# An antibody Fv against a YqcC family protein

An arginine on a helix, flanked by hydrophobic side chains, marked the binding site on this YqcC family protein from Gammaproteobacteria. Every structure and effect on binding described here came from computation, not experiment.

Target sequence: MRRGVRLGELLLDLEAALRKAALWESQPPDPQALASTEPFCIDTLDFCQWLQFVFLPRMHEILDAGLPLPDKCAIAEMAEVHFAAVATSCDSVMQVLRRIDAVVAEKPGFPVRR

Starting Fv: VH: QVQLVQSGAEVKKPGSSVKVSCKASGGSINDFLISWVRQAPGQGLEWMGWIAPKYGTANYAQKFQGRVIITADESSNTAYMELNSLKSEDTAVYYCAKRGDPWQELFGKGSPGGFDIWGQGTMVTVSS VL: DIVLTQTPLSLPVSLGDQASISCRSSQSLLKSYAITYLHWYLQKPGQSPKLLIYKIFNRYSGVPDRFSGSGSGTDFTLKISRVEAEDLGVYFCSQESLLREVTFGAGTKLELK

Co-folded model of the target and the binder:
Amino acid sequence: MRRGVRLGELLLDLEAALRKAALWESQPPDPQALASTEPFCIDTLDFCQWLQFVFLPRMHEILDAGLPLPDKCAIAEMAEVHFAAVATSCDSVMQVLRRIDAVVAEKPGFPVRR
Amino acid sequence: QVQLVQSGAEVKKPGSSVKVSCKASGGSINDFLISWVRQAPGQGLEWMGWIAPKYGTANYAQKFQGRVIITADESSNTAYMELNSLKSEDTAVYYCAKRGDPWQELFGKGSPGGFDIWGQGTMVTVSS
Amino acid sequence: DIVLTQTPLSLPVSLGDQASISCRSSQSLLKSYAITYLHWYLQKPGQSPKLLIYKIFNRYSGVPDRFSGSGSGTDFTLKISRVEAEDLGVYFCSQESLLREVTFGAGTKLELK
Repeated sequence: MRRGVRLGELLLDLEAALRKAALWESQPPDPQALASTEPFCIDTLDFCQWLQFVFLPRMHEILDAGLPLPDKCAIAEMAEVHFAAVATSCDSVMQVLRRIDAVVAEKPGFPVRR
Repeated sequence: QVQLVQSGAEVKKPGSSVKVSCKASGGSINDFLISWVRQAPGQGLEWMGWIAPKYGTANYAQKFQGRVIITADESSNTAYMELNSLKSEDTAVYYCAKRGDPWQELFGKGSPGGFDIWGQGTMVTVSS
Repeated sequence: DIVLTQTPLSLPVSLGDQASISCRSSQSLLKSYAITYLHWYLQKPGQSPKLLIYKIFNRYSGVPDRFSGSGSGTDFTLKISRVEAEDLGVYFCSQESLLREVTFGAGTKLELK
């Protein structure tokens, strides 16, 4: 039980952190906004909407499909850029995102690559 | 741009097996997923399964579970589809197709969903 | 299993016509809080399929703007505003449940009257 299981637990923690910070929305965005081809849907979504409606569902599906983790994930760095202008506290969300990046950046405990 | 080139046409007897190759050029097969899709003469498209060559992870359509084996060889940049216990109903053109890496898609590298690059197809004829 | 039903199966047109092709899913593809992976392909005789539209709305590279996709849930549409000769062939819709299952519609043949 490796990085994938720990990452799955962190995704639940991210949802909980978003809810506690009042950053979880009850209504989804327009379907066309979700189909953006821009990084992080930056042209159609706020970053927390991207976390809730794109990142979390997609991460759960990728993990459930059994795909191994990528070599790196700089999601916390991107979040810092996007939250820079926000007056609302996002510390708990940021902490979870940094832990996600850390788990993804770990070398596999038993690597496919040797 | 990535290209996928498949092995040549094959004529097989019922009960035998076929192994079709799909060689990538212009990019590493480790950077995307390879799916196999077949098309019987005059018919539609039927998905058979995919492989993520970087990780050696494969998933198969339920209809083909137990008869199809999808593999990849990183050193030759080639994916393979083997279909066992052939029947006349397996007569079809077999395509390999590239699907962008879901991780790259998630982080917005412009990778489209769906199968954006297809091989030329390999006709497999199963006849007595 | 998700079944995609295309209508019509044959669509005779004159060059310059508008064309509309429907794809209906046996189950809603609208997953709350998730992207819908519904795609359109064109297959010309003797050729491999080619991606036209991905994720309902997005034209693939090199696809002319006369092609557009729309829909949500169970009902999806591909439209061609002005049919050209290069547009003739068989159109397939497709869905993917994040690489676990991929299904295709039976195809719609766009052909000259």

H: and L: denote the binder's heavy and light chains, each numbered sequentially; target residues have no prefix. Initially the arginine, R58, formed a salt bridge with H:E105. Each variant was made from, and compared with, the parent, meaning the best design so far.

## Around R58 and the G66–P70 loop

Predicted affinity increased with H:T57K/L:Y37F, which became the parent. In CDR-H2, the threonine had only grazed P68, whereas the lysine packed against G66. In CDR-L1, the phenylalanine stayed against R58 but lacked the tyrosine's hydrogen bond. Closer loop packing may have outweighed that loss, although neither replacement was tested alone.

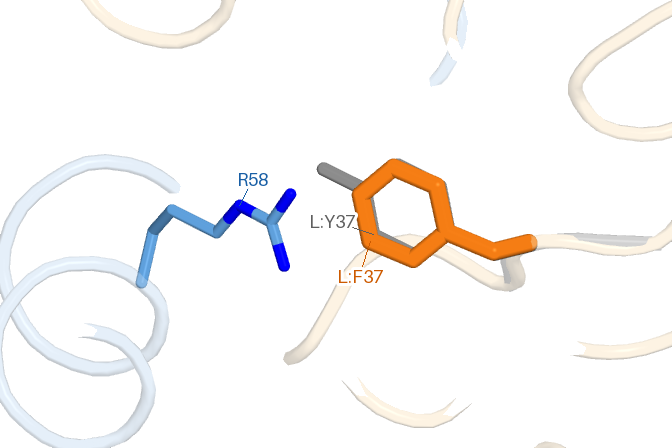
L:Y37F beside R58, with the old side chain gray, the new one orange and the target blue. Dashes in these pictures mark polar contacts in a single prediction; a bond that most other predictions lack is treated as absent in the text.

H:W103F/H:K109V/L:K31S/L:F37Y was predicted to bind worse. In CDR-H3, H:F103 kept the tryptophan's packing with M59, I62 and P70 but lost P68 and L69, including a hydrogen bond to the P68 backbone that phenylalanine cannot donate. L:Y37 regained its bond to R58, apparently without compensating. The other two positions made no stable contact before or after.

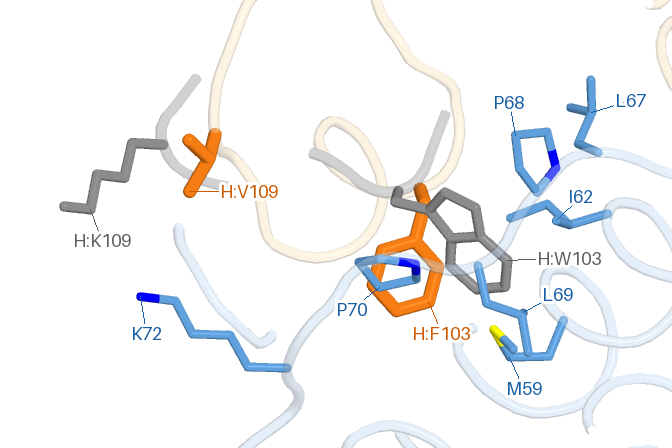
H:W103F/H:K109V, shown with M59, I62, L67–P70 and K72.

With H:F32Y/H:W103Y/L:L30F/L:I35L, predicted binding was stronger, and this variant became the parent. H:Y103 gave up M59 but packed against I62, L69 and P70, while its hydroxyl preserved the bond to the P68 backbone. In CDR-L1, L:F30 reached P31 and L34, where the leucine had made no lasting contact. L:L35 retained V54 and added packing and a main-chain hydrogen bond with R58. H:Y32 remained out of contact, and the H:E105 salt bridge disappeared. Broader CDR-L1 packing plausibly helped, but no single replacement could be credited.

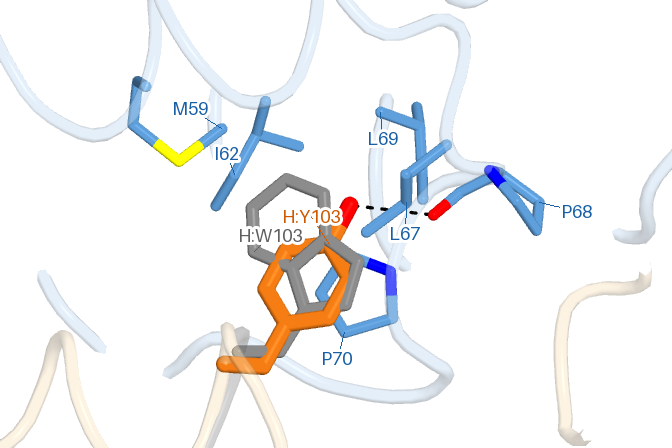
H:W103Y among M59, I62 and L67–P70.

## CDR-H3 and the surface around I62

Predicted affinity fell for H:Y103F/H:G108S/H:F115L/L:L35Y. H:F103 picked up M59 and C73 but lost L69 and the P68 hydrogen bond. L:Y35 merely skimmed the helix where leucine had packed against V54 and R58, suggesting that the ring fitted poorly. H:S108, like the glycine, hardly met the target, and H:F115L changed no direct contact.

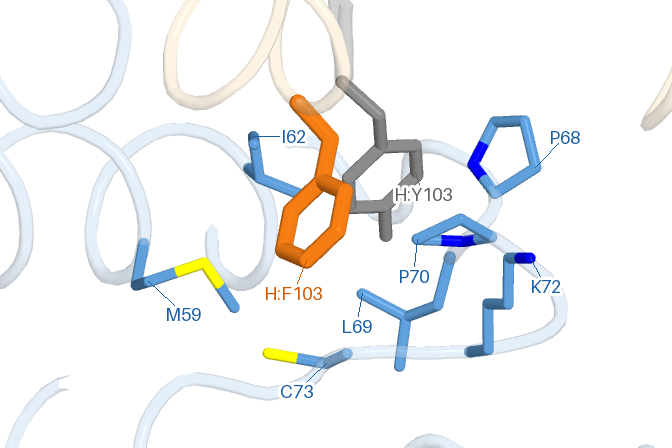
H:Y103F with M59, I62, P68–P70, K72 and C73.

H:K57L/H:L106Y was predicted to be strongly deleterious. H:L106 had rested against F55, R58 and M59; the tyrosine contacted R58 and I62 instead. H:L57 exchanged the lysine's G66 and L67 contacts for P68. The pose shifted, and H:W50 lost A65 and L67, perhaps because the larger ring could not occupy the leucine's place.

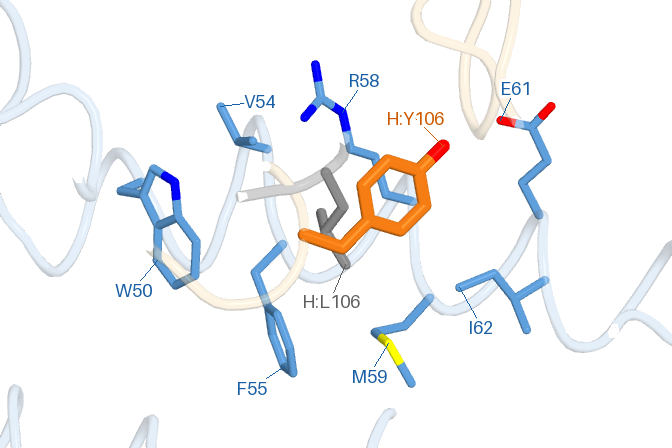
H:L106Y near target residues including F55, R58, M59 and I62.

For H:Y103H/L:R100P, predicted binding was much weaker. Histidine kept the P68 hydrogen bond and P70 contact but no longer packed against I62 or L69. In CDR-L3, proline erased the arginine's salt bridge with D64, along with its packing and main-chain hydrogen bond with E61. Either set of losses could have mattered; retaining the P68 bond was not enough.

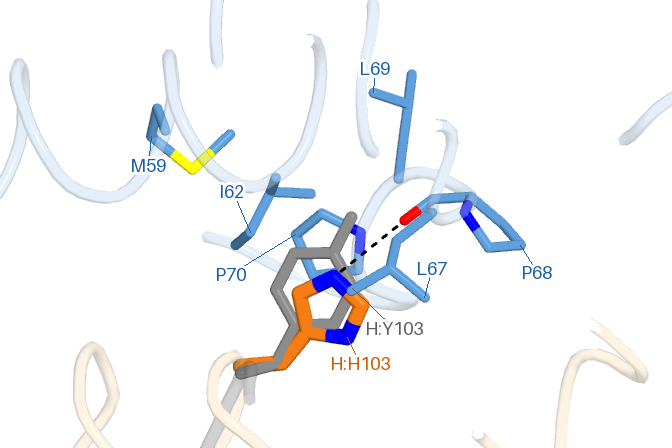
H:Y103H beside M59, I62 and L67–P70.

H:L33F/H:K57T/H:Y103F/H:G108S decreased predicted affinity. Returning to H:T57 surrendered G66 and L67, while H:F103 again lacked L69 packing and the P68 bond. H:Y55 and H:P102 also lost L67, pointing to a looser hold on the loop. The other two positions had little or no contact in either form.

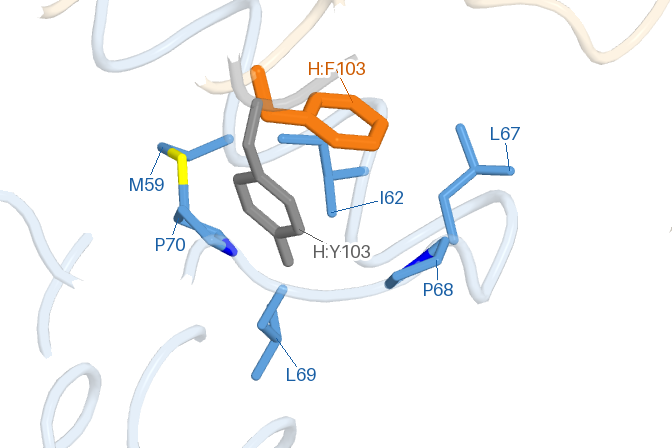
H:Y103F against M59, I62 and L67–P70.

Predicted affinity fell sharply with H:Y103M/H:L106W/L:L35Q/L:S97R. Of the tyrosine's partners, flexible H:M103 retained only I62. L:Q35 left R58 for L34, and L:R97 lost the serine's hydrogen bond to E61. H:W106 kept the leucine's contacts and added target W50, so the direct losses lay at the other positions.

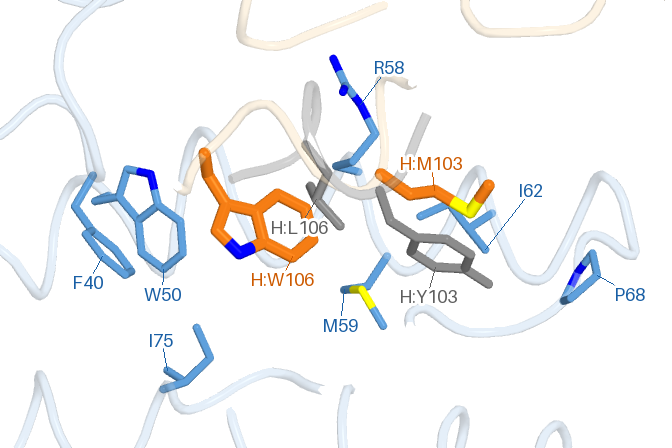
H:L106W/H:Y103M with target F40, W50, R58, M59, I62, P68 and I75, the old binder superimposed on the new pose.

## The helix from V54 to A65 and its adjoining loop

L:A34M/L:S97R was predicted to be deleterious. Methionine, like alanine, only brushed the helix near P57. L:R97 formed no stable contact in place of the serine's bond to E61, despite carrying the opposite charge to that glutamate. Fit seemed to matter more than charge here.

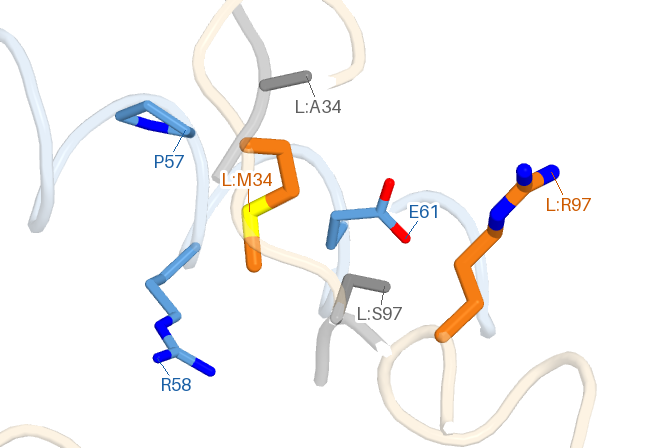
L:A34M/L:S97R near P57, R58 and E61.

The variant H:L106M/L:L35T/L:S97E/L:L98F was predicted to bind far worse. H:M106 lost F55 and M59, and L:T35 hydrogen-bonded to R58 without the leucine's packing. L:E97 lost the bond to E61, possibly through charge repulsion. L:F98 kept R58 and I62 and packed against E61, but its main chain no longer bonded to that residue.

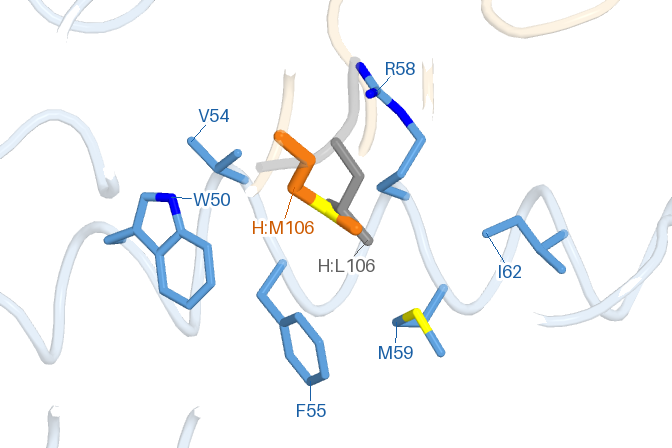
H:L106M with target W50, V54, F55, R58, M59 and I62.

H:Y103L/L:L35Q brought a large decrease in predicted affinity. H:L103 held I62 and P70 but neither L69 nor the P68 bond. L:Q35 traded its predecessor's V54 and R58 contacts for a hydrogen bond to the F53 backbone, probably a poor exchange for nonpolar packing.

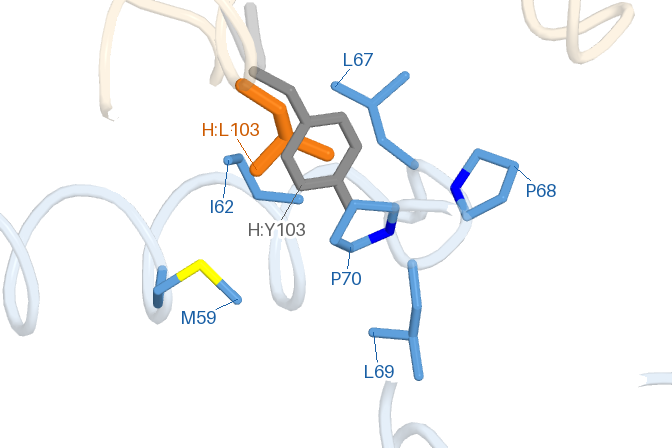
H:Y103L beside M59, I62 and L67–P70.

Predicted binding was weaker for H:Y103L/L:L98Y. H:L103 packed against I62 and P68, losing L69, P70 and the hydrogen bond. L:Y98 preserved the leucine's contacts and added packing against E61, while unchanged L:L35 lost R58. The milder decline hinted that L:L35Q had cost something in the preceding variant, though L:L98Y might instead have helped here.

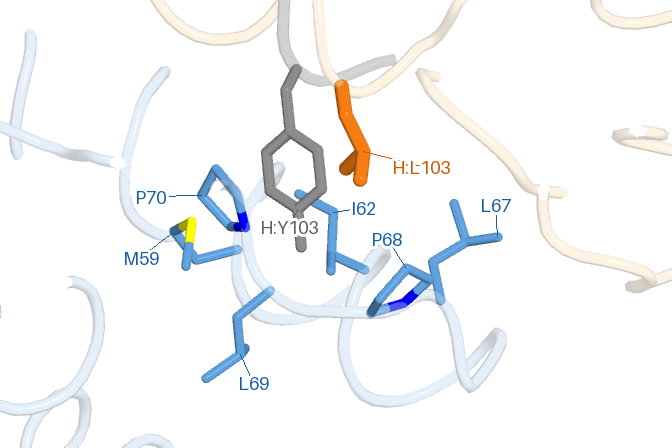
H:Y103L among M59, I62 and L67–P70.

## CDR-L1 and CDR-L3

L:Y33L/L:L99I lowered predicted affinity substantially. In the parent, L:Y33 had packed against E15 and hydrogen-bonded to it; leucine, shorter and without a hydroxyl, did neither. L:I99 kept I62, A65 and L67, but its main-chain bond to E61 gave way to packing alone. Both positions thus lost a hydrogen bond, a plausible source of the decline.

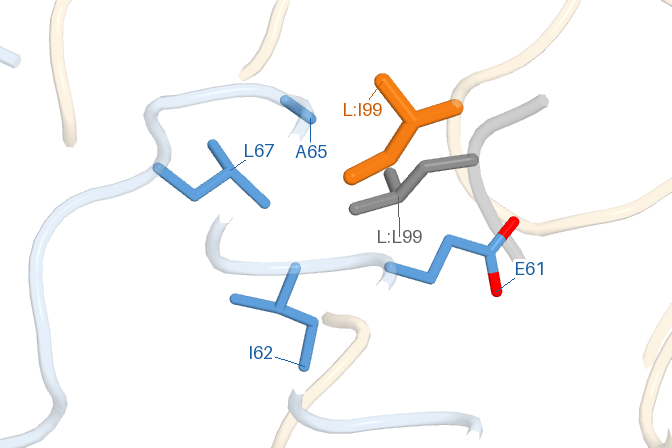
L:L99I with E61, I62, A65 and L67.

H:Y55H/L:Y33R/L:L35P/L:F37L was predicted to bind much worse. In the parent, H:Y55 had contacted L67 and P68, while the three CDR-L1 residues had covered E15, L34, A35, V54 and R58. The variant could not be placed reliably on the target, so no new contacts could explain the result.

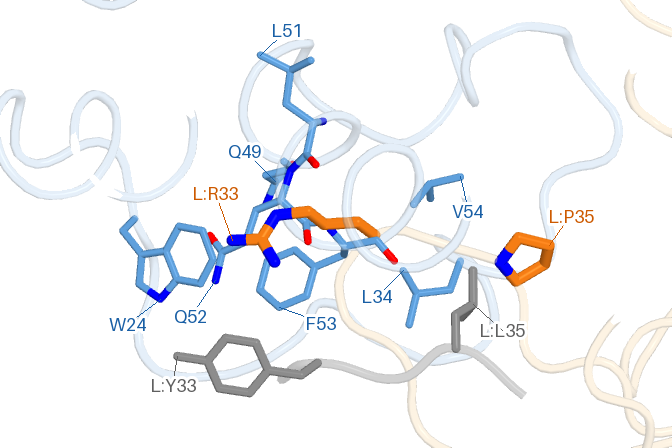
L:Y33R/L:L35P superimposed on the parent's pose, with target W24, L34, Q49 and L51–V54.

## The whole interface

The best design carried H:F32Y/H:K57 with H:W103Y/L:L30F/L:I35L/L:Y37F, the lysine coming from H:T57K. Its predicted binding was far stronger than that of the starting Fv, with moderate confidence in the modelled interface.

Final Fv: VH: QVQLVQSGAEVKKPGSSVKVSCKASGGSINDYLISWVRQAPGQGLEWMGWIAPKYGKANYAQKFQGRVIITADESSNTAYMELNSLKSEDTAVYYCAKRGDPYQELFGKGSPGGFDIWGQGTMVTVSS VL: DIVLTQTPLSLPVSLGDQASISCRSSQSLFKSYALTFLHWYLQKPGQSPKLLIYKIFNRYSGVPDRFSGSGSGTDFTLKISRVEAEDLGVYFCSQESLLREVTFGAGTKLELK

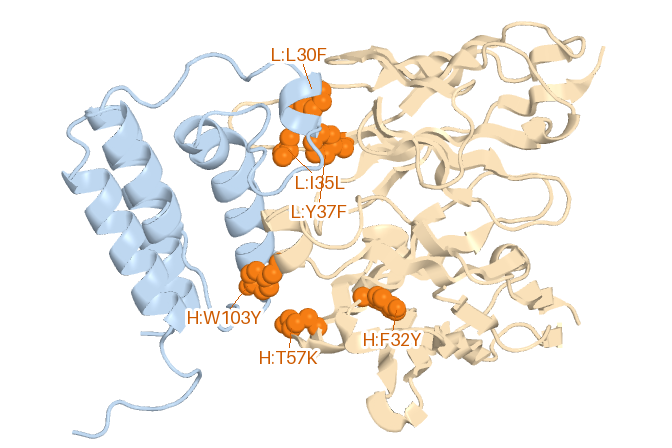
The final complex, with the target pale blue, the binder pale orange and side chains that differ from the start as orange spheres.

Because replacements always came in groups, preferences at single positions remained inferences. At the target's G66–P70 loop, the predictions favored a large aromatic hydrogen-bond donor such as H:Y103, supported by packing from H:W50, H:Y55 and H:K57. Around R58 they favored medium-sized aliphatic side chains, H:L106 and L:L35, and did not require a salt bridge to the arginine. Aromatic L:F30 and L:F37 covered the P31–A35 patch, while L:Y33 offered E15 a hydroxyl. Near E61 and D64, the favored arrangement combined small, polar L:S97, main-chain hydrogen bonds from CDR-L3 and positively charged L:R100.

The predictions disfavored variants that removed the donor or shrank the ring of H:Y103, replaced H:L106, put polar or aromatic residues in place of L:L35, introduced charge at L:S97, or placed proline at contacting positions in the light-chain loops.